# Minibinder design against a Eubacteriales nucleotidyltransferase domain-containing protein

Target sequence: MKTRTRLENGDVAGFVSTIKEVLSSFPSIAFAYLYGSALESLVVGDVDIAVYFEAAVPPEGQIDMTLSLSANLSAKLGLEVDVRTLNQSPVGYRFEVTGGELLFSRDEHLRSEFVERTWQEYFDFKPQMEQNLRDLLAP

Starting binder sequence: SREETLQRLLDKVRYLRSNPDKLRAFMADPDPENFSAENKYLYQLFQQYGASPAQEPTKEMAIKAADDAFDVIESVS

Computed backbone of the complex, before any changes:
């Protein structure tokens, strides 16, 4: 498990399990993803986590909570853990995140709709921006 | 000219790729409607791939957004 495990207490499977347990204990989090370089690296750098909050959590509360989670998980794991919100994030970020590893979900209908909308928007975006550039370059 | 506009766009994308703090500042501008036509296009291009106003983009996010922007610009070139 060398590509997925670094240390006895900090191996990839171990810290993923801890992150799942902590995040899933918050009913306000509907689903969460692990993404970025932590999926591919033998060297433990940043651990990138994205969470989607239930609709009742206002944007200010989402930011406060992700800062608290980042600090708590970083201290608990001895790793640099960065937790970010998905709810009002740009589609490019959402697309990258949804290509990562699902940590948990308590509302699969919500998650499936989010993924479908994200991918539809992402793949529709490029042709539109190509046309806008052609318009900008026109005489 | 077309070529001059493309070169300026590519140079700007390259700059923002290397400077996440500048990308964040650009995306956080209070009045993007006052941007030039060229910078409005750049703003739109990064809005879909890049920075959240509430959260500073990481270097990795800036690189991803810039690489996607390069792909769009090069496909028209």
């Amino acid at each position: 498990m060398k590509t997925r495990t670094r240390l006895e207490n900090g191996d990839v499977a171990g810290f993923v399990s801890t992150i799942k347990e902590v995040l899933s204990s918050f009913p306000s989090i509907a689903f969460a993803y692990l993404y970025g370089s932590a999926l591919e690296s033998l060297v433990v750098g940043d651990v990138d986590i994205a969470v989607y909050f239930e609709a009742a959590v206002p944007p200010e509360g989402q930011i406060d909570m992700t800062l608290s989670l980042s600090a708590n998980l970083s201290a608990k794991l001895g790793l640099e853990v960065d937790v970010r919100t998905l709810n009002q994030s740009p589609v490019g970020y959402r697309f990258e995140v949804t290509g990562g590893e699902l940590l948990f979900s308590r509302d699969e209908h919500l998650r499936s709709e989010f993924v479908e909308r994200t991918w539809q928007e992402y793949f529709d975006f490029k042709p539109q921006m190509e046309q806008n550039l052609r318009d900008l370059l026109a005489p | 000219s077309r070529e001059e506009t493309l070169q300026r766009l590519l140079d700007k994308v390259r700059y923002l790729r290397s400077n996440p703090d500048k990308l964040r500042a650009f995306m956080a501008d209070p009045d993007p409607e006052n941007f030039s036509a060229e910078n409005k296009y750049l703003y739109q291009l990064f809005q879909q791939y890049g920075a959240s106003p509430a959260q500073e983009p990481t270097k990795e996010m800036a690189i991803k957004a810039a690489d996607d922007a390069f792909d769009v610009i090069e496909s028209v070139s």

All structures and outcomes here are computed predictions, untested by experiment.

## Binder helix 3

Step 1 is Y41Q/Y49L, which our model estimates greatly diminishes binding. In the starting binder, Y41 lies against target M129, N132, L133 and L136 and hydrogen-bonds to the M129 backbone, while Y49 rests on target G92 and Y122. Without these rings the binder cannot be placed reliably, so the new contacts are unknown. The start remains the parent sequence.

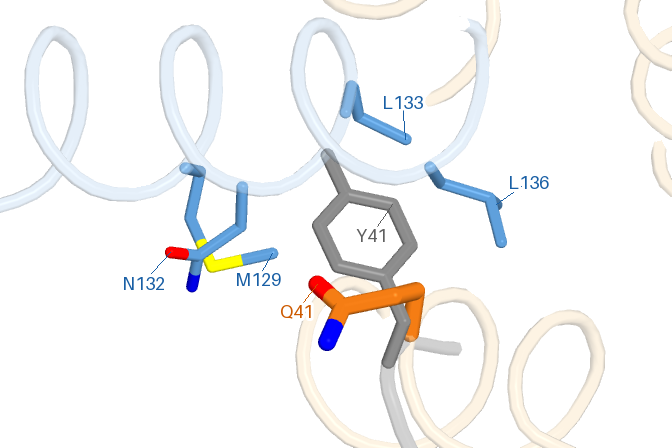
Y41Q by target M129, N132, L133 and L136, with the old side chain gray, the new one orange and target residues blue. In every panel, a dashed line is a polar contact in that particular model; the text follows the consensus of the predictions, so the two can differ.

As a result of Y41F/Q48F in step 2, predicted affinity increases sharply. F41 gives up the hydroxyl's hydrogen bond but keeps the same target neighbors. F48 retains the glutamine's contacts with target V91, G92 and F125, and adds Y122 and a backbone hydrogen bond to V91. A nonpolar ring plausibly suits this aromatic patch better than an amide, though neither mutation is tested alone. Both enter the parent sequence.

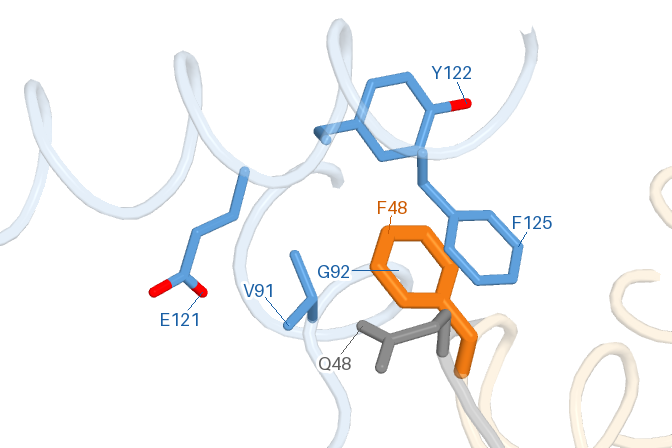
Q48F among target V91, G92, E121, Y122 and F125.

Step 3, affinity annotation (E38A): a predicted improvement over the parent sequence. Glutamate and alanine both only graze target L136, so the contacts offer no explanation. Alanine's preference for helices, or removal of a charge near a leucine, may help. A38 is kept.

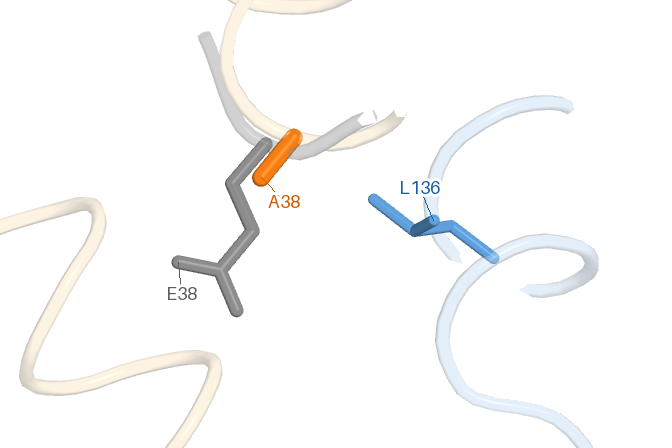
E38A beside target L136.

## The face formed by helices 3 and 4

In step 4, the modelled interaction of the F41L/V72I variant loses much strength against the parent sequence. L41 still meets target M129, N132 and L133, and I72 still meets K126 and M129, but the salt bridge from binder D71 to target K126 disappears. Leucine may cover less surface than a flat ring, or isoleucine may crowd its site. Neither is kept.

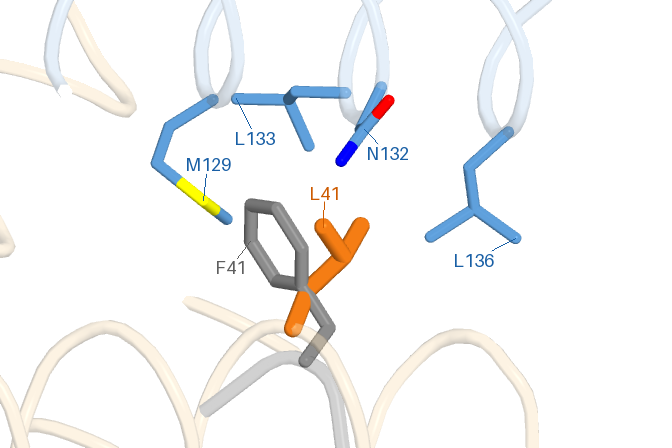
F41L against target M129, N132, L133 and L136.

After F41L/V76I in step 5, the predicted interface is plausibly far less stable. In the parent sequence, F41 and V76 both touch target L133, with V76 also against E130. The variant has no trustworthy bound arrangement to inspect and is dropped. F41L recurring casts suspicion on it, without clearing V76I.

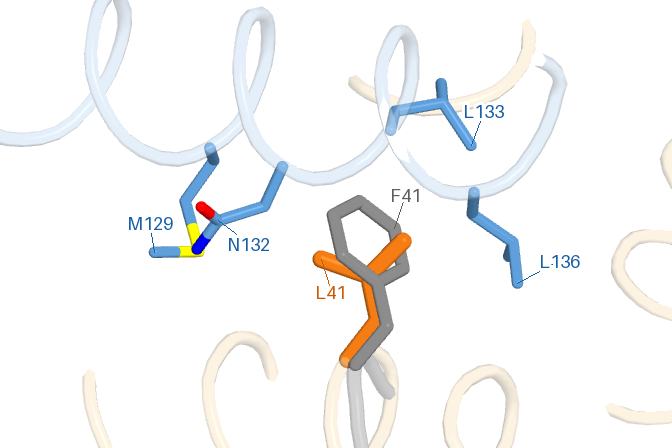
F41L near target M129, N132, L133 and L136.

Predicted affinity for the F48I variant, step 6, goes down steeply. Isoleucine holds on to target V91, F125 and the backbone bond to G92, but loses E121, Y122 and the backbone bond to V91. This lone mutation suggests that being hydrophobic is insufficient here: the ring's reach and shape seem to matter. F48 stays.

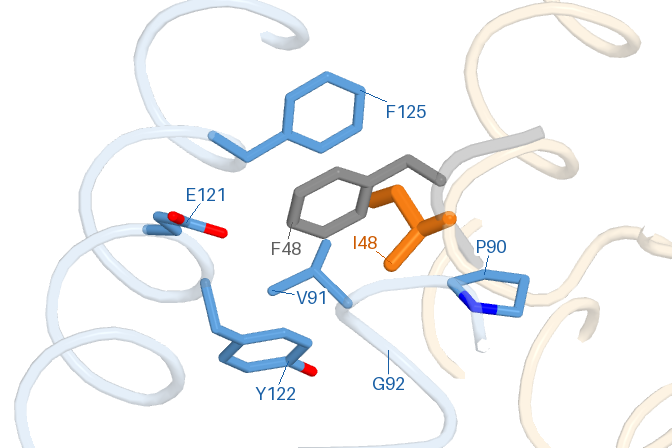
F48I among target P90, V91, G92, E121, Y122 and F125.

Our model estimates that A38K/M61L, step 7, strongly diminishes binding. K38 makes fuller contact with target L136 than alanine does, but brings a charge near that nonpolar residue. M61 lies along target R84 and Y93, whereas the shorter, branched L61 only brushes Y93. Either change could be responsible, and both are discarded.

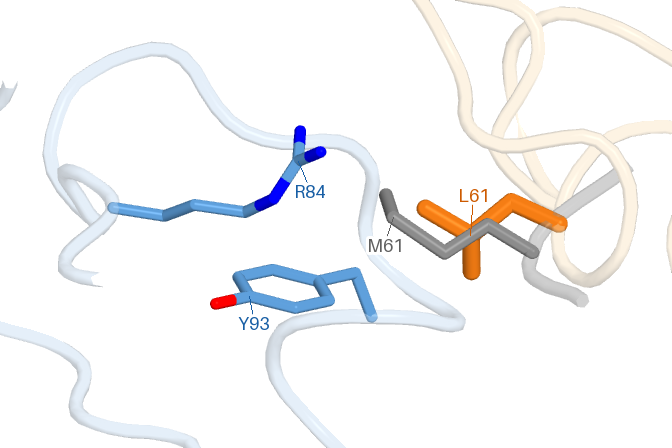
M61L beside target R84 and Y93.

## The central aromatic patch and its surroundings

As a result of L6I/F48M in step 8, computed affinity decreases sharply. I6 touches target L137 as leucine does. M48 reaches target V91, Y122 and F125 but loses E121 and the V91 backbone bond. Binder L45 also leaves target F125, and Y49 leaves Y122 and F125, suggesting that the phenylalanine helps seat its neighbors. Despite a new salt bridge from binder K64 to target E96, the parent sequence stands.

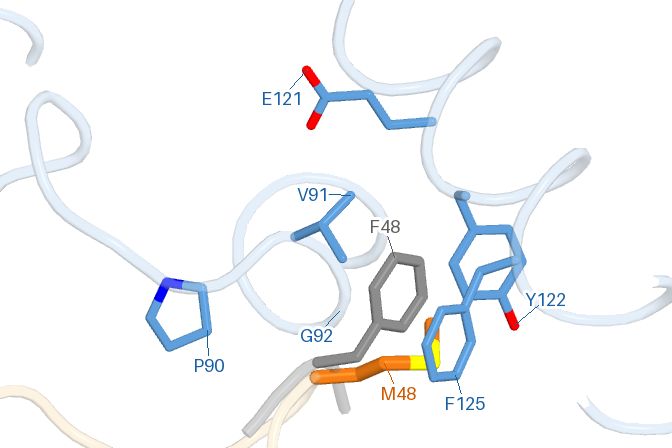
F48M among target P90, V91, G92, E121, Y122 and F125.

Step 9, affinity annotation (F48H/Y49L): a large predicted decline from the parent sequence. Both new residues keep target F125 but lose Y122, and H48 also loses E121 and the V91 backbone bond. A smaller, polar ring beside a leucine probably covers the target's aromatics poorly. The pair is set aside.

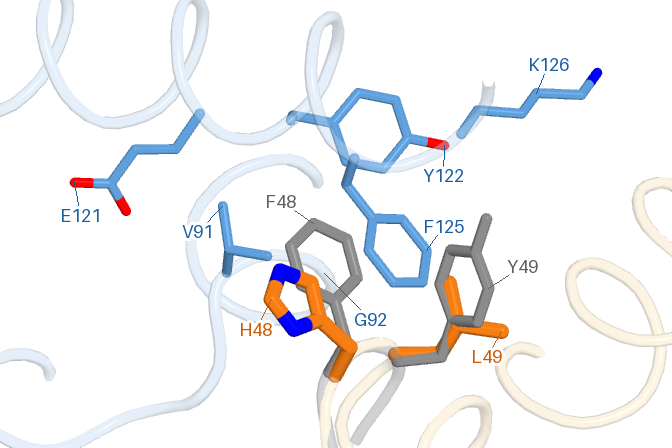
F48H/Y49L by target V91, G92, E121, Y122, F125 and K126.

In step 10, the modelled interaction of the L9M/Q55E variant roughly keeps the strength of the parent sequence. M9 settles against target L133, which leucine scarcely reaches. Q55 rests on target I63 and R84, while E55 only skims R84, T85 and S89, forming no salt bridge with the arginine. The effects may be small or may cancel. Neither mutation is adopted.

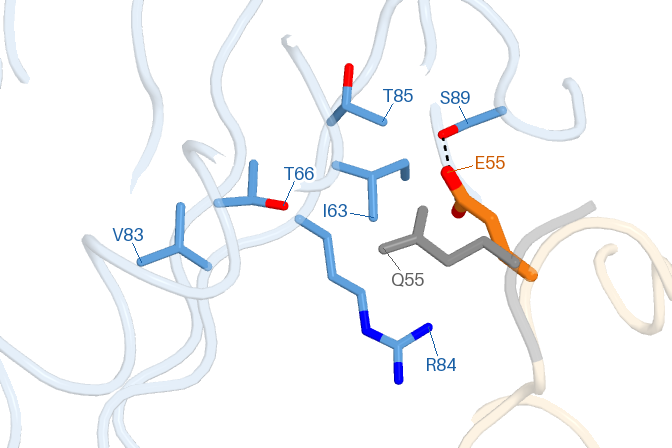
Q55E near target I63, T66, V83, R84, T85 and S89.

After F41H/M61F in step 11, the predicted interface is plausibly much less stable. H41 keeps target M129, N132 and L133 as neighbors, but sets a polar ring on a largely greasy surface. F61 retains target Y93 and trades R84 for Y35, while binder Q44 loses target M129. The cost cannot be divided between the mutations, and both are dropped.

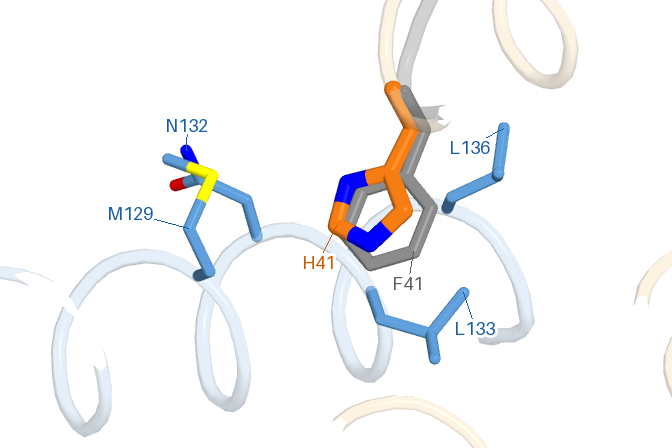
F41H against target M129, N132, L133 and L136.

Predicted affinity for the F48H/E60L variant, step 12, falls substantially. H48 keeps both backbone hydrogen bonds this time, yet again misses target E121 and Y122. Position 60 goes from no steady contact to a faint touch on target G36 and D48. E60L may contribute, but the pattern suggests backbone bonds cannot replace phenylalanine's packing. The parent sequence is unchanged.

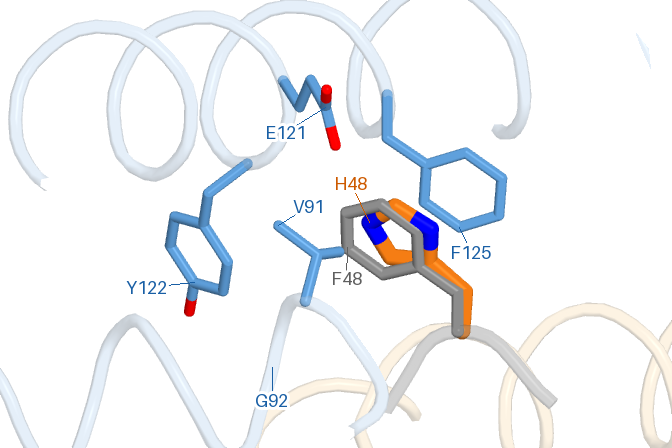
F48H among target V91, G92, E121, Y122 and F125.

## Helices 1 and 4 around target L133

Our model estimates that L9M/V72I, step 13, greatly diminishes binding. M9 again reaches target L133. I72 keeps target M129 but exchanges K126 for E130, and binder F48 loses target E121. Since L9M appears in the roughly neutral step 10, the extra bulk at 72 is the likelier cause, though this is an inference. Neither is kept.

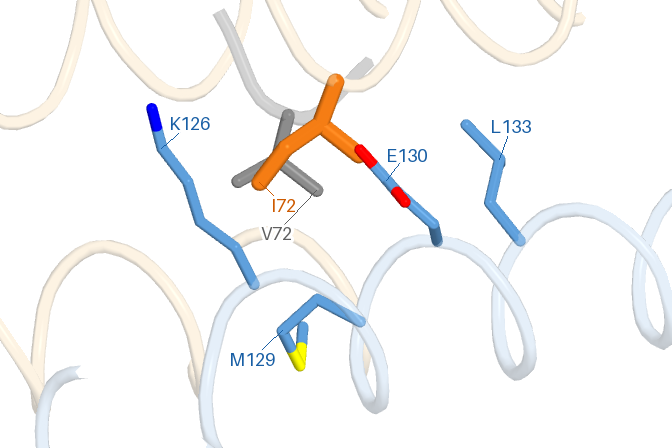
V72I by target K126, M129, E130 and L133.

As a result of T5W/Q47D in step 14, predicted affinity increases. T5 touches only target L137, whereas the broad tryptophan spans L133 and L137, and binder F41 regains target L136. Position 47 stays at the fringe of target P90. Greater burial of the leucines is a plausible explanation, although W5 is not tested alone. The gain comes despite losing the salt bridge from binder D71 to target K126. Both mutations join the parent sequence.

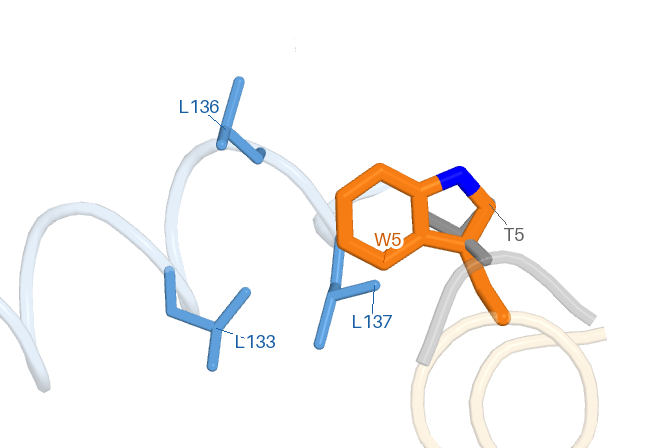
T5W beside target L133, L136 and L137.

Step 15, affinity annotation (M61Q/V72F): a steep predicted decline from the parent sequence. Q61 loses target Y93 and hardly reaches R84. F72 adds target E130 to valine's K126 and M129, but binder W5 and L6 lose target L133, and Y49 loses Y122. The large ring may wedge the surfaces apart, though the loss at 61 could matter too. Both are discarded.

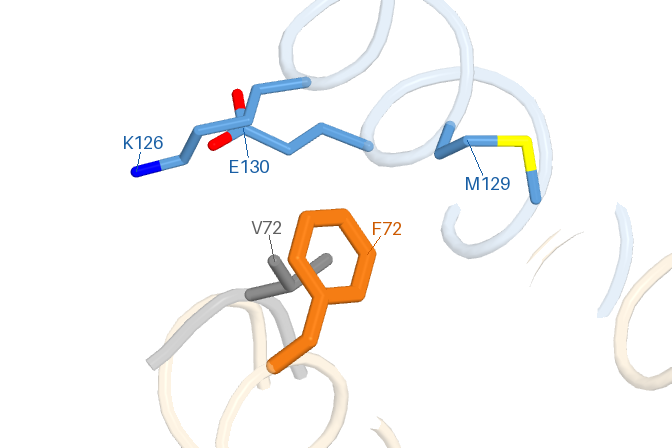
V72F against target K126, M129 and E130.

In step 16, the modelled interaction of the V76W variant is far weaker than that of the parent sequence. Valine touches target E130 and L133; tryptophan keeps only L133, and binder V72 comes away from target M129. The site probably lacks room for so large a side chain. V76 stays.

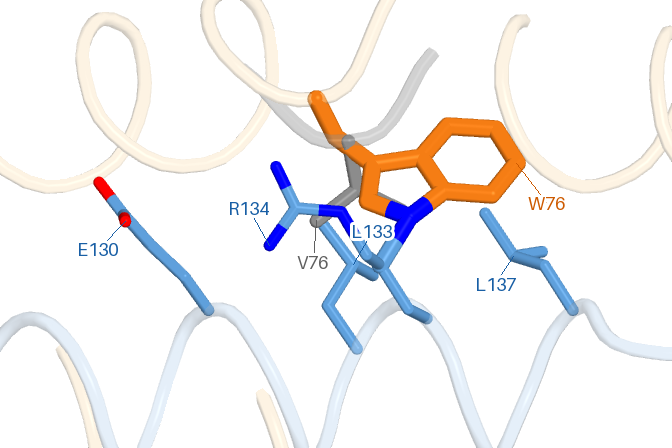
V76W near target E130, L133, R134 and L137.

After L6D in step 17, the predicted interface is plausibly much less stable. Leucine nestles against target L133 and L137, while aspartate merely grazes L137. A short, charged side chain likely leaves these leucines poorly covered, and a new hydrogen bond from binder Q55 to target S89 does not compensate. L6 stays.

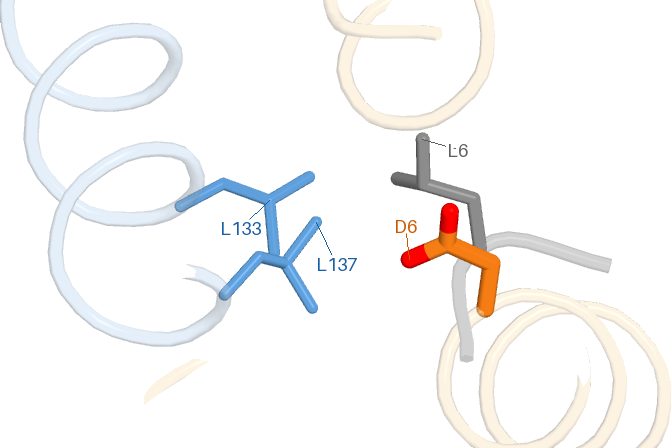
L6D beside target L133 and L137.

## The whole interface

The best design comes from step 14 and carries T5W/E38A/Y41F/Q47D/Q48F. It is predicted to bind far better than the start, with a confidently modelled interface.

Final binder sequence: SREEWLQRLLDKVRYLRSNPDKLRAFMADPDPENFSAANKFLYQLFDFYGASPAQEPTKEMAIKAADDAFDVIESVS

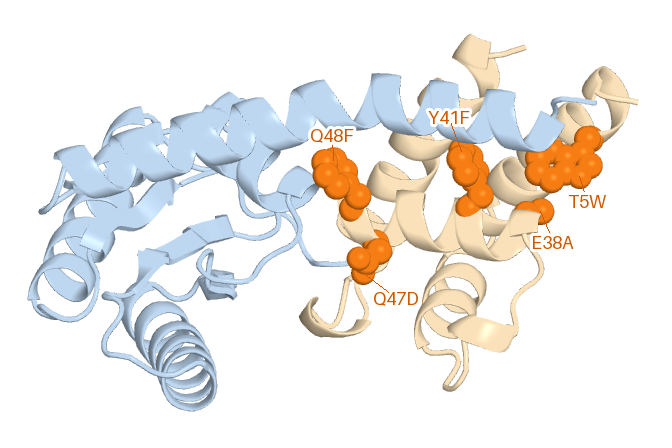
The final complex, with the target pale blue, the binder pale orange and side chains that differ from the start as orange spheres.

The predictions favor nonpolar coverage of the target helix running from Y122 to L137. At one end, binder F48, supported by L45 and Y49, covers the patch of target V91, Y122 and F125 and makes a backbone hydrogen bond to G92. Every variant replacing this phenylalanine is predicted to bind much more weakly. Further along, the predictions favor binder F41 against target M129, L133 and L136, with W5 and L6 covering L133 and L137, although the evidence for F41 and W5 comes from paired mutations.

On helix 4, they favor compact valines at binder 72 and 76 and a flexible methionine at 61 against target R84 and Y93, with only V76 tested by a lone mutation. Alanine suits peripheral position 38. The changes to avoid, by these predictions, are charge at 6, smaller or more polar replacements for the rings at 41 and 48, and added bulk at 72 or 76.